# Fitting a nanobody to a VapC toxin

How does a binder cover greasy side chains without stranding the charged groups beside them? That is the problem posed by this site, a patch of helices and loops on a type II toxin-antitoxin system VapC family toxin from an Acidimicrobiaceae bacterium. No binding measurements enter this account; every structure and outcome is predicted.

Target sequence: MKFVDTSWWVAWALPDDARHNDALAMSARLGDGERLLTTSLVVGETWTFLRYRDGHRTAVGFLDEVEDFGSVGKLTVHAVTTEEQPRVWRWLRRHNERPYSSVDATSFEVMRARRLREALTFVLRV

Starting nanobody: QVQLVESGGGLVQAEGSLRLSCLVSGDFFELLRLGWYRQAPGKQREFVARILFGSRTSYADSVRGRFTISKDNSKKTLYLQMGSLQPEDTAVYYCRLEGTDDYWGQGTQVTVSS

Modelled complex:
Amino acid sequence: MKFVDTSWWVAWALPDDARHNDALAMSARLGDGERLLTTSLVVGETWTFLRYRDGHRTAVGFLDEVEDFGSVGKLTVHAVTTEEQPRVWRWLRRHNERPYSSVDATSFEVMRARRLREALTFVLRV
Amino acid sequence: QVQLVESGGGLVQAEGSLRLSCLVSGDFFELLRLGWYRQAPGKQREFVARILFGSRTSYADSVRGRFTISKDNSKKTLYLQMGSLQPEDTAVYYCRLEGTDDYWGQGTQVTVSS
Repeated sequence: MKFVDTSWWVAWALPDDARHNDALAMSARLGDGERLLTTSLVVGETWTFLRYRDGHRTAVGFLDEVEDFGSVGKLTVHAVTTEEQPRVWRWLRRHNERPYSSVDATSFEVMRARRLREALTFVLRV
Repeated sequence: QVQLVESGGGLVQAEGSLRLSCLVSGDFFELLRLGWYRQAPGKQREFVARILFGSRTSYADSVRGRFTISKDNSKKTLYLQMGSLQPEDTAVYYCRLEGTDDYWGQGTQVTVSS
């Protein structure tokens, strides 16, 4: 199982993104039976970036692909819970080595809780 | 681990039609960006058509309006519907995974006779 963050989704969706070809190559190397995990916050952040960067059609196309992939069991969208929030906020208070977003901190907490070490990303260090 | 296998090439008369197929292995067909390329005798390999994100398509000017790229996620198959074929369309046609040079099909020969 691999975690997927905003940086990868954006690179995959946008042909003009500097990492677009790298994102496509990562998808080509996914093994049979691999499962993908993302969060509701990653989906929301990706929507917002695509909506501002490229427009409504691209942002809707992203949601359609996420739903289609979820419907066939290849992608899980983890709904971030109120029980996770205190751990995420504690993590954010302790970490100042980089300007982490709340989405990044939530992604780290979900990965930690699920013991995930692998990600489709250009920015997360796991 | 991704493998690409073309089929549907052959000999056809000018103004005729063919449909090429590319069967793609693996569980993540929907995440792949796929295209068709061709190489005529004595020429370099050239772009023909590709599927972009959101099912958007792009075509070489030489084939626009005559060729249609499509895919079927359930069959893990990329298609190229070729219509109004001319002798200059004679080439080996390749299926390719966009974004890398590591994943090409073996090619299928299309020959258009006058």

Numbering runs sequentially along each chain, without an antibody scheme. Target residues are always identified as such; all others are the binder's. Each mutant is compared with the parent sequence, the best design so far.

## CDR1 and the neighboring binding loops

If L31I+G99S were the only difference from the parent sequence, would predicted binding remain the same?

Result: No, it would fall sharply. Leu31 lies against the target's Trp8, Trp12, Ser27 and Phe69, while Gly99 in CDR3 only grazes the surface. The mutant cannot be placed reliably, so any misfit of branched isoleucine is conjecture.

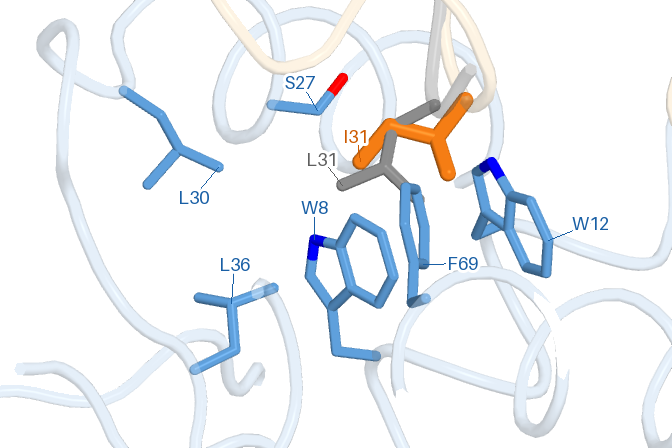
L31I near the target's Trp8, Trp12 and Phe69, with the old side chain gray, the new one orange and target residues blue. In every panel, a dashed line is a polar contact in that particular model; a bond that most other predictions lack is treated as absent in the text.

True or false: G26N+R33M weakens predicted binding.

Result: False; it barely shifts, and the parent sequence stays. Position 26 remains peripheral. Met33 covers the target's Trp12 and Leu24 as arginine did, suggesting that a long nonpolar stem suffices at this stage.

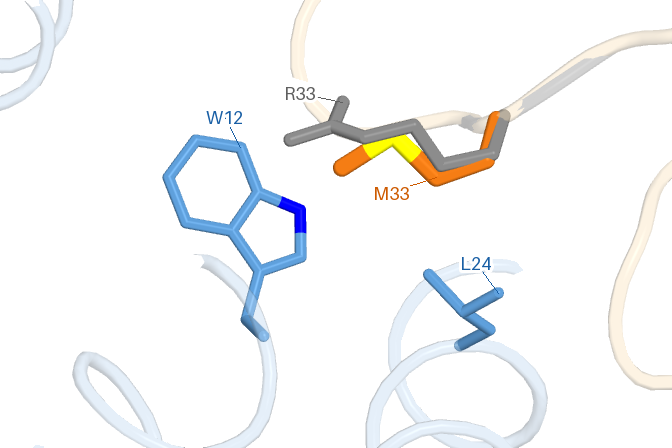
R33M beside the target's Trp12 and Leu24.

May I ask whether F28L+E30Y loosens the modelled hold?

Result: Yes, it is reduced. Phe28 nestles among the target's Leu30, Glu34, Leu36 and Phe69; leucine keeps only Leu30 of these, probably underfilling the space. Tyr30 reaches the target's Val72 but gives up glutamate's salt bridge to the target's Lys74.

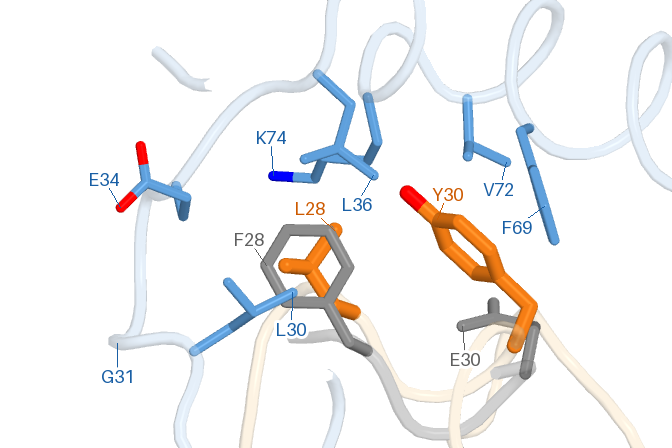
F28L and E30Y with the target's Leu30, Phe69 and Lys74.

Would predicted binding stay the same with R33P+R56L?

Result: No, it would drop steeply. No dependable pose emerges. Proline may distort the strand at the end of CDR1, and leucine cannot reproduce Arg56's hydrogen bond to the target's Thr58.

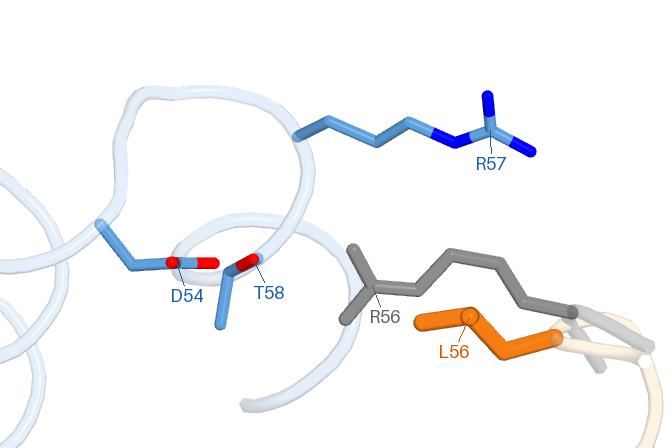
R56L laid onto the parent's pose, near the target's Asp54 and Thr58.

## CDR1 and CDR2 around the target's tryptophans

True or false: E30S+L32Y+F53P makes a weaker binder in the model.

Result: False, it is predicted to be much stronger and becomes the parent sequence. Ser30 hydrogen-bonds to the target's Glu65, an acid that glutamate would tend to repel. Asp27 takes over the salt bridge to the target's Lys74, and Arg33 gains a hydrogen bond to the target's His20. Tyr32 stays on the target's Ala28, while Pro53 keeps only the target's Trp12 from phenylalanine's broad footprint. No single replacement can be credited.

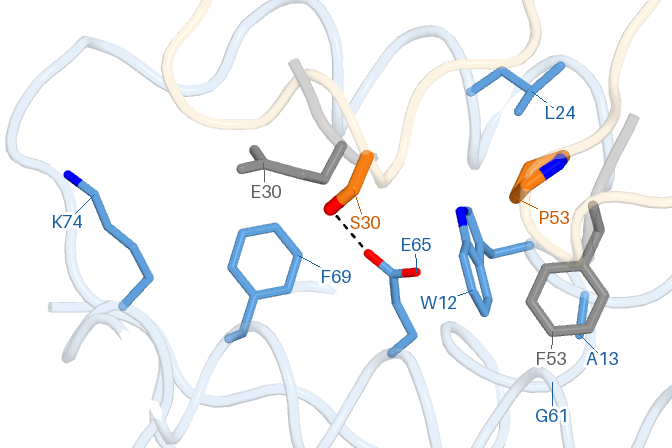
F53P and E30S with the target's Trp12, Glu65 and Lys74.

Might F28A+S30D reduce the predicted hold?

Result: Yes, greatly. Alanine removes the ring from the hollow by the target's Leu36 and Phe69, and aspartate puts an acid where serine bonded to the target's Glu65. Either could explain why no convincing complex forms.

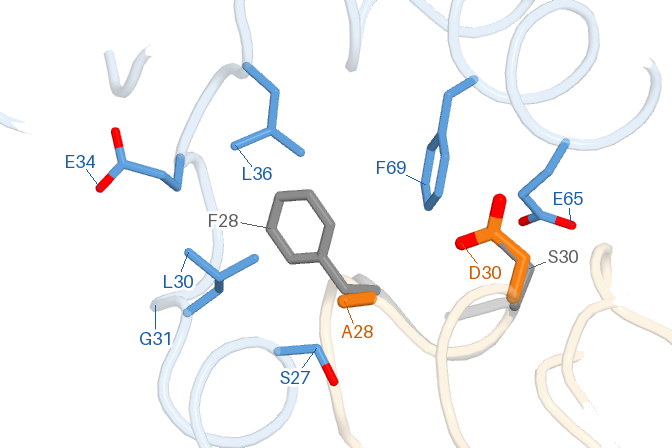
F28A and S30D laid onto the parent's pose, near the target's Leu36, Glu65 and Phe69.

## CDR3 and the helix it faces

If G54L+T100S were the only change, would computed binding remain the same?

Result: No, it would increase, and both replacements carry forward. Gly54 in CDR2 had no lasting contact, whereas leucine covers the target's Trp12, Thr58 and Gly61. Thr100 rested on the target's Ala25; the smaller serine hydrogen-bonds to the target's Asn21 backbone and to its Asp22. Asp101 also pairs with the target's Arg29.

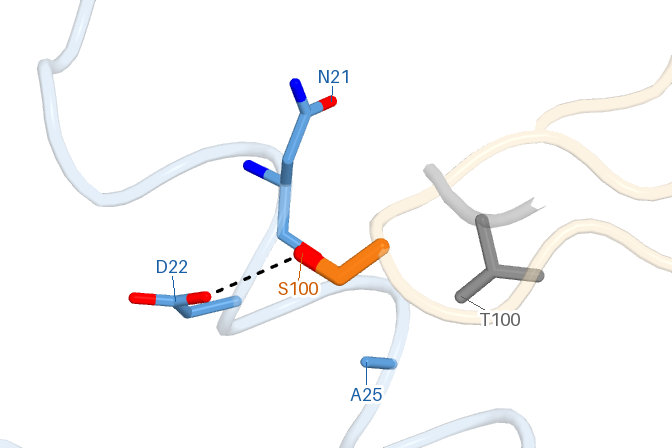
T100S beside the target's Asn21, Asp22 and Ala25.

True or false: R33N+L97N lowers predicted affinity.

Result: True, it falls. Asn33 still touches the target's Leu24 but loses the bond to its His20. Polar Asn97 scarcely meets the target's Ala28, which leucine covered. Ser100's hydrogen bonds vanish too, hinting that these positions support CDR3.

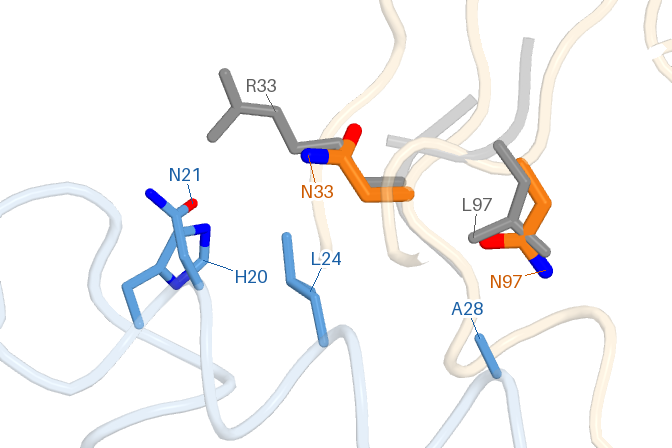
R33N and L97N with the target's His20, Leu24 and Ala28.

And does R33N+S100D loosen the modelled grip?

Result: Yes, severely. The bond to the target's His20 is again missing. Asp100 finds a salt bridge with the target's Arg29 but abandons its Asn21 and Asp22, apparently a poor trade.

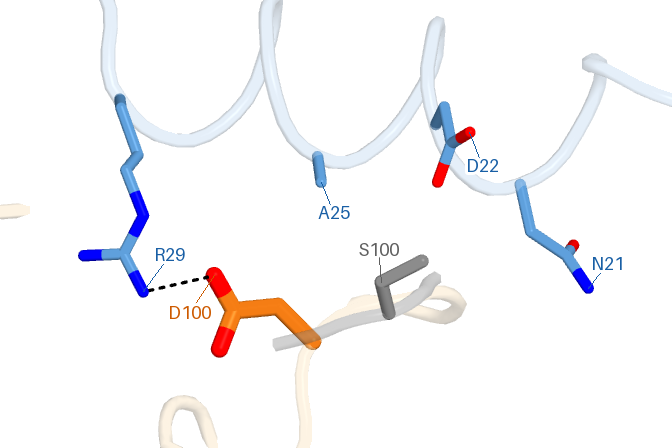
S100D among the target's Asn21, Asp22 and Arg29.

## CDR1 across the target's helices and loop

Would F28Y+L31I+L52T leave predicted binding unchanged?

Result: No, it would decrease greatly. Tyr28 lies far from phenylalanine's hollow, by the target's Pro15 and Asp54. Ile31 retains only the target's Trp12, and Thr52 leaves the target's Pro15, where leucine sat. The hollow may have no room for a hydroxyl, though three replacements confound the reading.

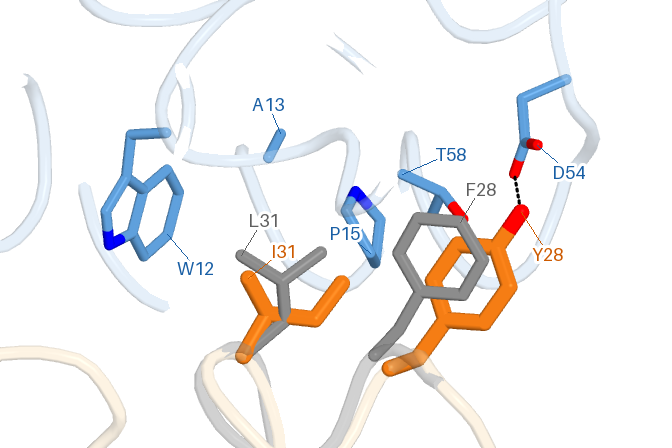
F28Y and L31I, with the old binder laid onto the new pose, near the target's Trp12, Pro15 and Asp54.

True or false: D27Y+L97F is expected to weaken binding.

Result: False, it is expected to strengthen it, giving a new parent sequence. Asp27 paired with the target's Lys74 but sat near the like charge of its Asp32. Tyrosine lies against both and the target's Gly33, plausibly without that repulsion. Phe97 extends leucine's cover from the target's Ala28 to its Leu24.

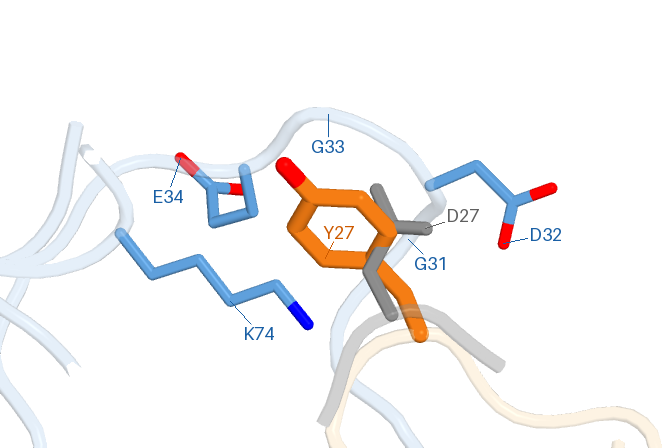
D27Y against the target's Asp32, Gly33 and Lys74.

May I ask if Y27T+P53N+G99T reduces the computed hold?

Result: Yes, by a wide margin. Thr27 exchanges tyrosine's broad contact for a hydrogen bond to the target's Leu30 backbone. Asn53 bonds to the target's Trp12 backbone but leaves its His20, and Thr99 meets the target's Ala28. The binder shifts, perhaps because Thr99 needs more room than glycine.

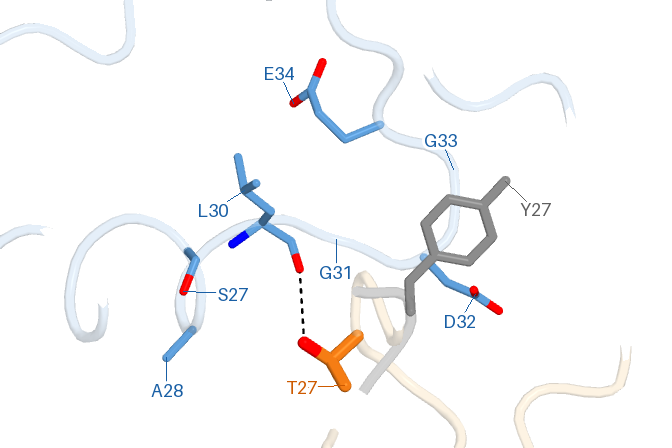
Y27T near the target's Leu30, Asp32 and Gly33.

If only F28L+Y103V differed, would predicted binding hold steady?

Result: No, it would fall sharply. Leu28 stays in the hollow but loses the target's Glu34 and Lys74. Position 103 has no stable contact either way, which points toward the lost ring, although Tyr103 might support the nanobody itself.

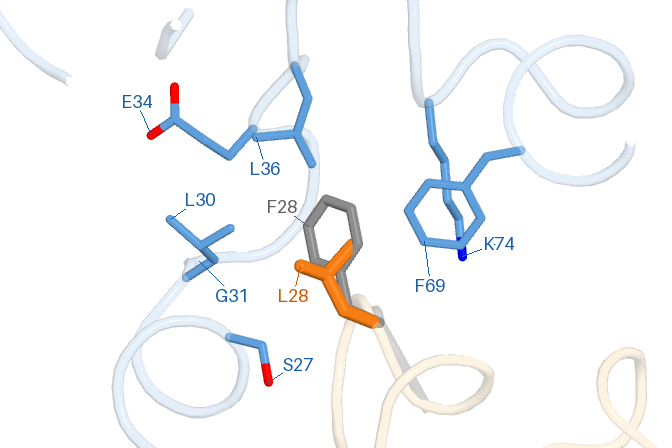
F28L among the target's Leu30, Leu36 and Phe69.

True or false: Y32T+R56A makes a weaker predicted binder.

Result: True, much weaker. Threonine leaves the target's Ser27 and Ala28, which Tyr32 covered. Alanine forfeits Arg56's salt bridge to the target's Asp54 and hydrogen bond to its Thr58. The binder moves, plausibly for want of these supports.

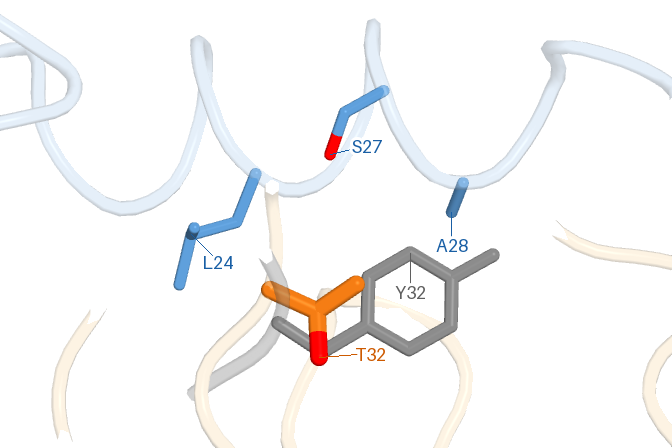
Y32T near the target's Leu24, Ser27 and Ala28.

Does Y27H+P53V, perhaps, lessen the modelled hold?

Result: Yes, it is reduced. Histidine keeps most of tyrosine's contacts but misses the target's Gly33, and Val53 adds the target's Ala13. These small changes explain little, though Arg33 also loses its bond to the target's His20.

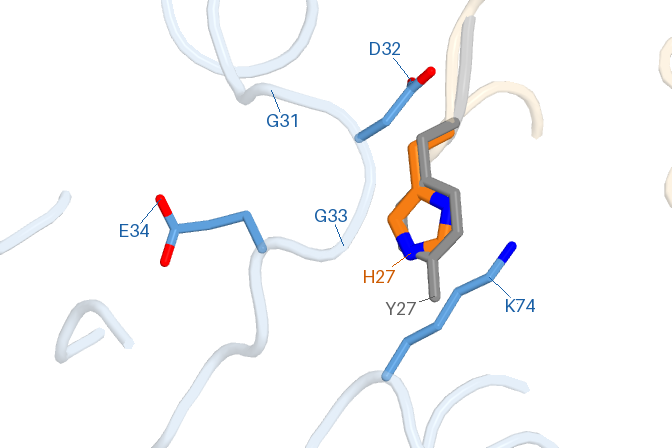
Y27H beside the target's Asp32, Gly33 and Lys74.

Would computed binding be the same after Y27R+F97L+S100A?

Result: No, it would be far lower. Arg27 bonds to the target's Asp32 backbone but brings positive charge near its Lys74. Leu97 uncovers the target's Leu24, and Ala100 loses serine's hydrogen bonds. All three may contribute.

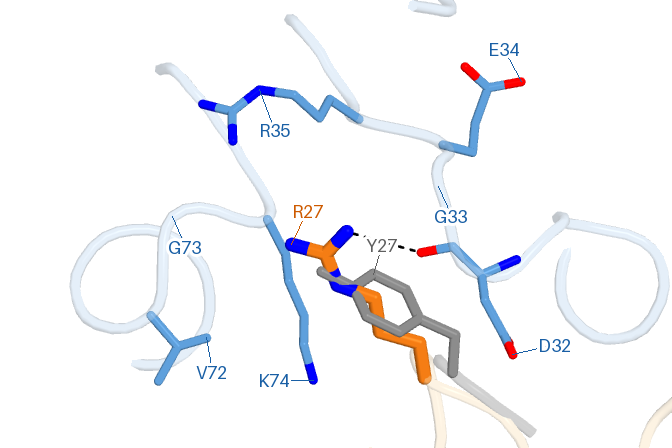
Y27R near the target's Asp32 and Lys74.

True or false: F28S+D101Q weakens predicted binding.

Result: True, markedly. Small, polar Ser28 barely reaches into the hollow, and neutral Gln101 loses aspartate's salt bridge to the target's Arg29. The binder settles differently, consistent with losing its anchors.

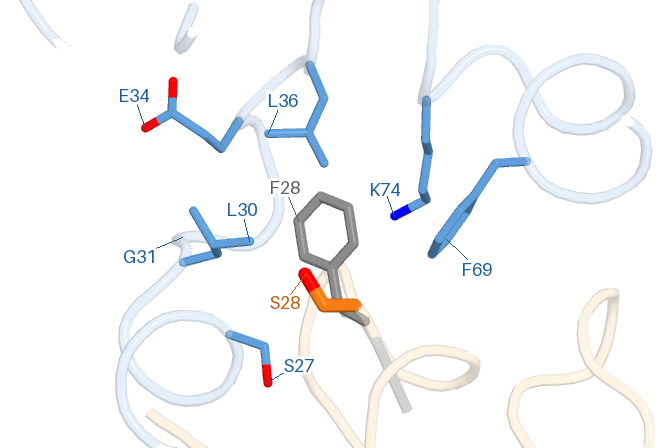
F28S near the target's Leu30, Leu36 and Phe69.

## CDR2 and its charged surroundings

May I ask whether R33K+L54K reduces the predicted hold?

Result: Yes, greatly. Lys33 keeps the target's Leu24 but not the bond to its His20. Lys54 gains a salt bridge to the target's Glu65 while leaving its Thr58. The new pairing may not repay the cost of partly burying a charge.

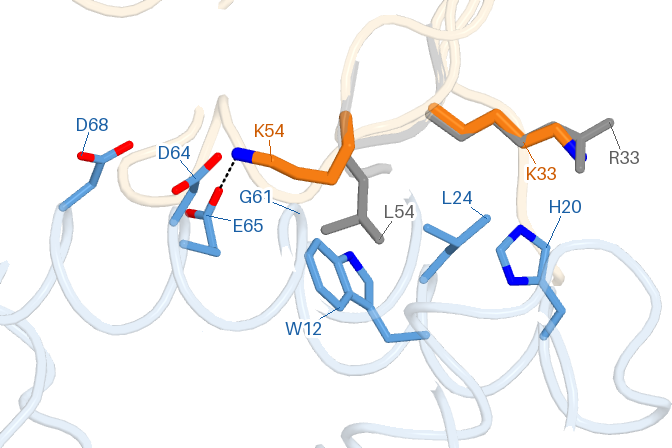
L54K and R33K with the target's Trp12, His20 and Glu65.

If S30D+P53F+R56D were the only difference, would modelled binding remain the same?

Result: No, it would decrease. Asp30 faces the target's Glu65 with like charge in place of a hydrogen bond. Phe53 spreads over the target's Trp12, Ala13, Gly61 and Phe62, but Leu54 leaves that tryptophan. Asp56 pairs with the target's Arg57, replacing arginine's links to its Asp54 and Thr58.

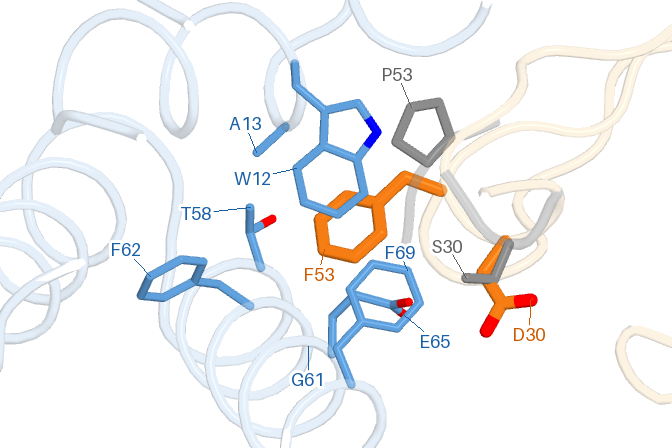
P53F and S30D with the target's Trp12, Phe62 and Glu65.

## The whole interface

The best design carries D27Y+E30S+L32Y+F53P+G54L+L97F+T100S. It is predicted to bind far better than the starting nanobody, with a confidently modelled interface.

Final sequence: QVQLVESGGGLVQAEGSLRLSCLVSGYFFSLYRLGWYRQAPGKQREFVARILPLSRTSYADSVRGRFTISKDNSKKTLYLQMGSLQPEDTAVYYCRFEGSDDYWGQGTQVTVSS

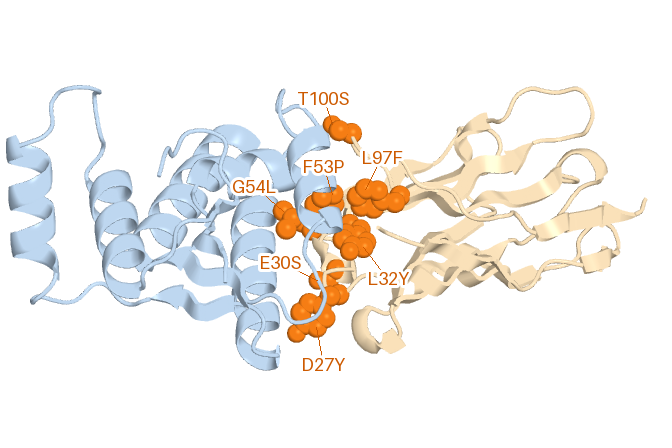
The final complex, with the target pale blue, the binder pale orange and side chains that differ from the start as orange spheres.

What does this target want? Because the replacements come in groups, each preference is an inference. The predictions favor a nonpolar center: Phe28 in the hollow by the target's Leu30, Leu36 and Phe69, with Leu31, Pro53 and Leu54 around the target's Trp12. They also favor aromatic rings at the edges, with Tyr27 on the target's Asp32–Gly33 loop, and Tyr32 and Phe97 over the target's Ala28.

Polar groups fare best with matched partners: Ser30 with the target's Glu65, Arg33 with its His20, Arg56 with its Asp54 and Thr58, Ser100 with its Asn21 and Asp22, and Asp101 with its Arg29.

The predictions argue against shrinking or hydroxylating Phe28, putting isoleucine at 31, enlarging Gly99, or placing charge at 27 or an acid at 30. They also suggest that a new salt bridge is seldom worth the packing or hydrogen bonds it displaces.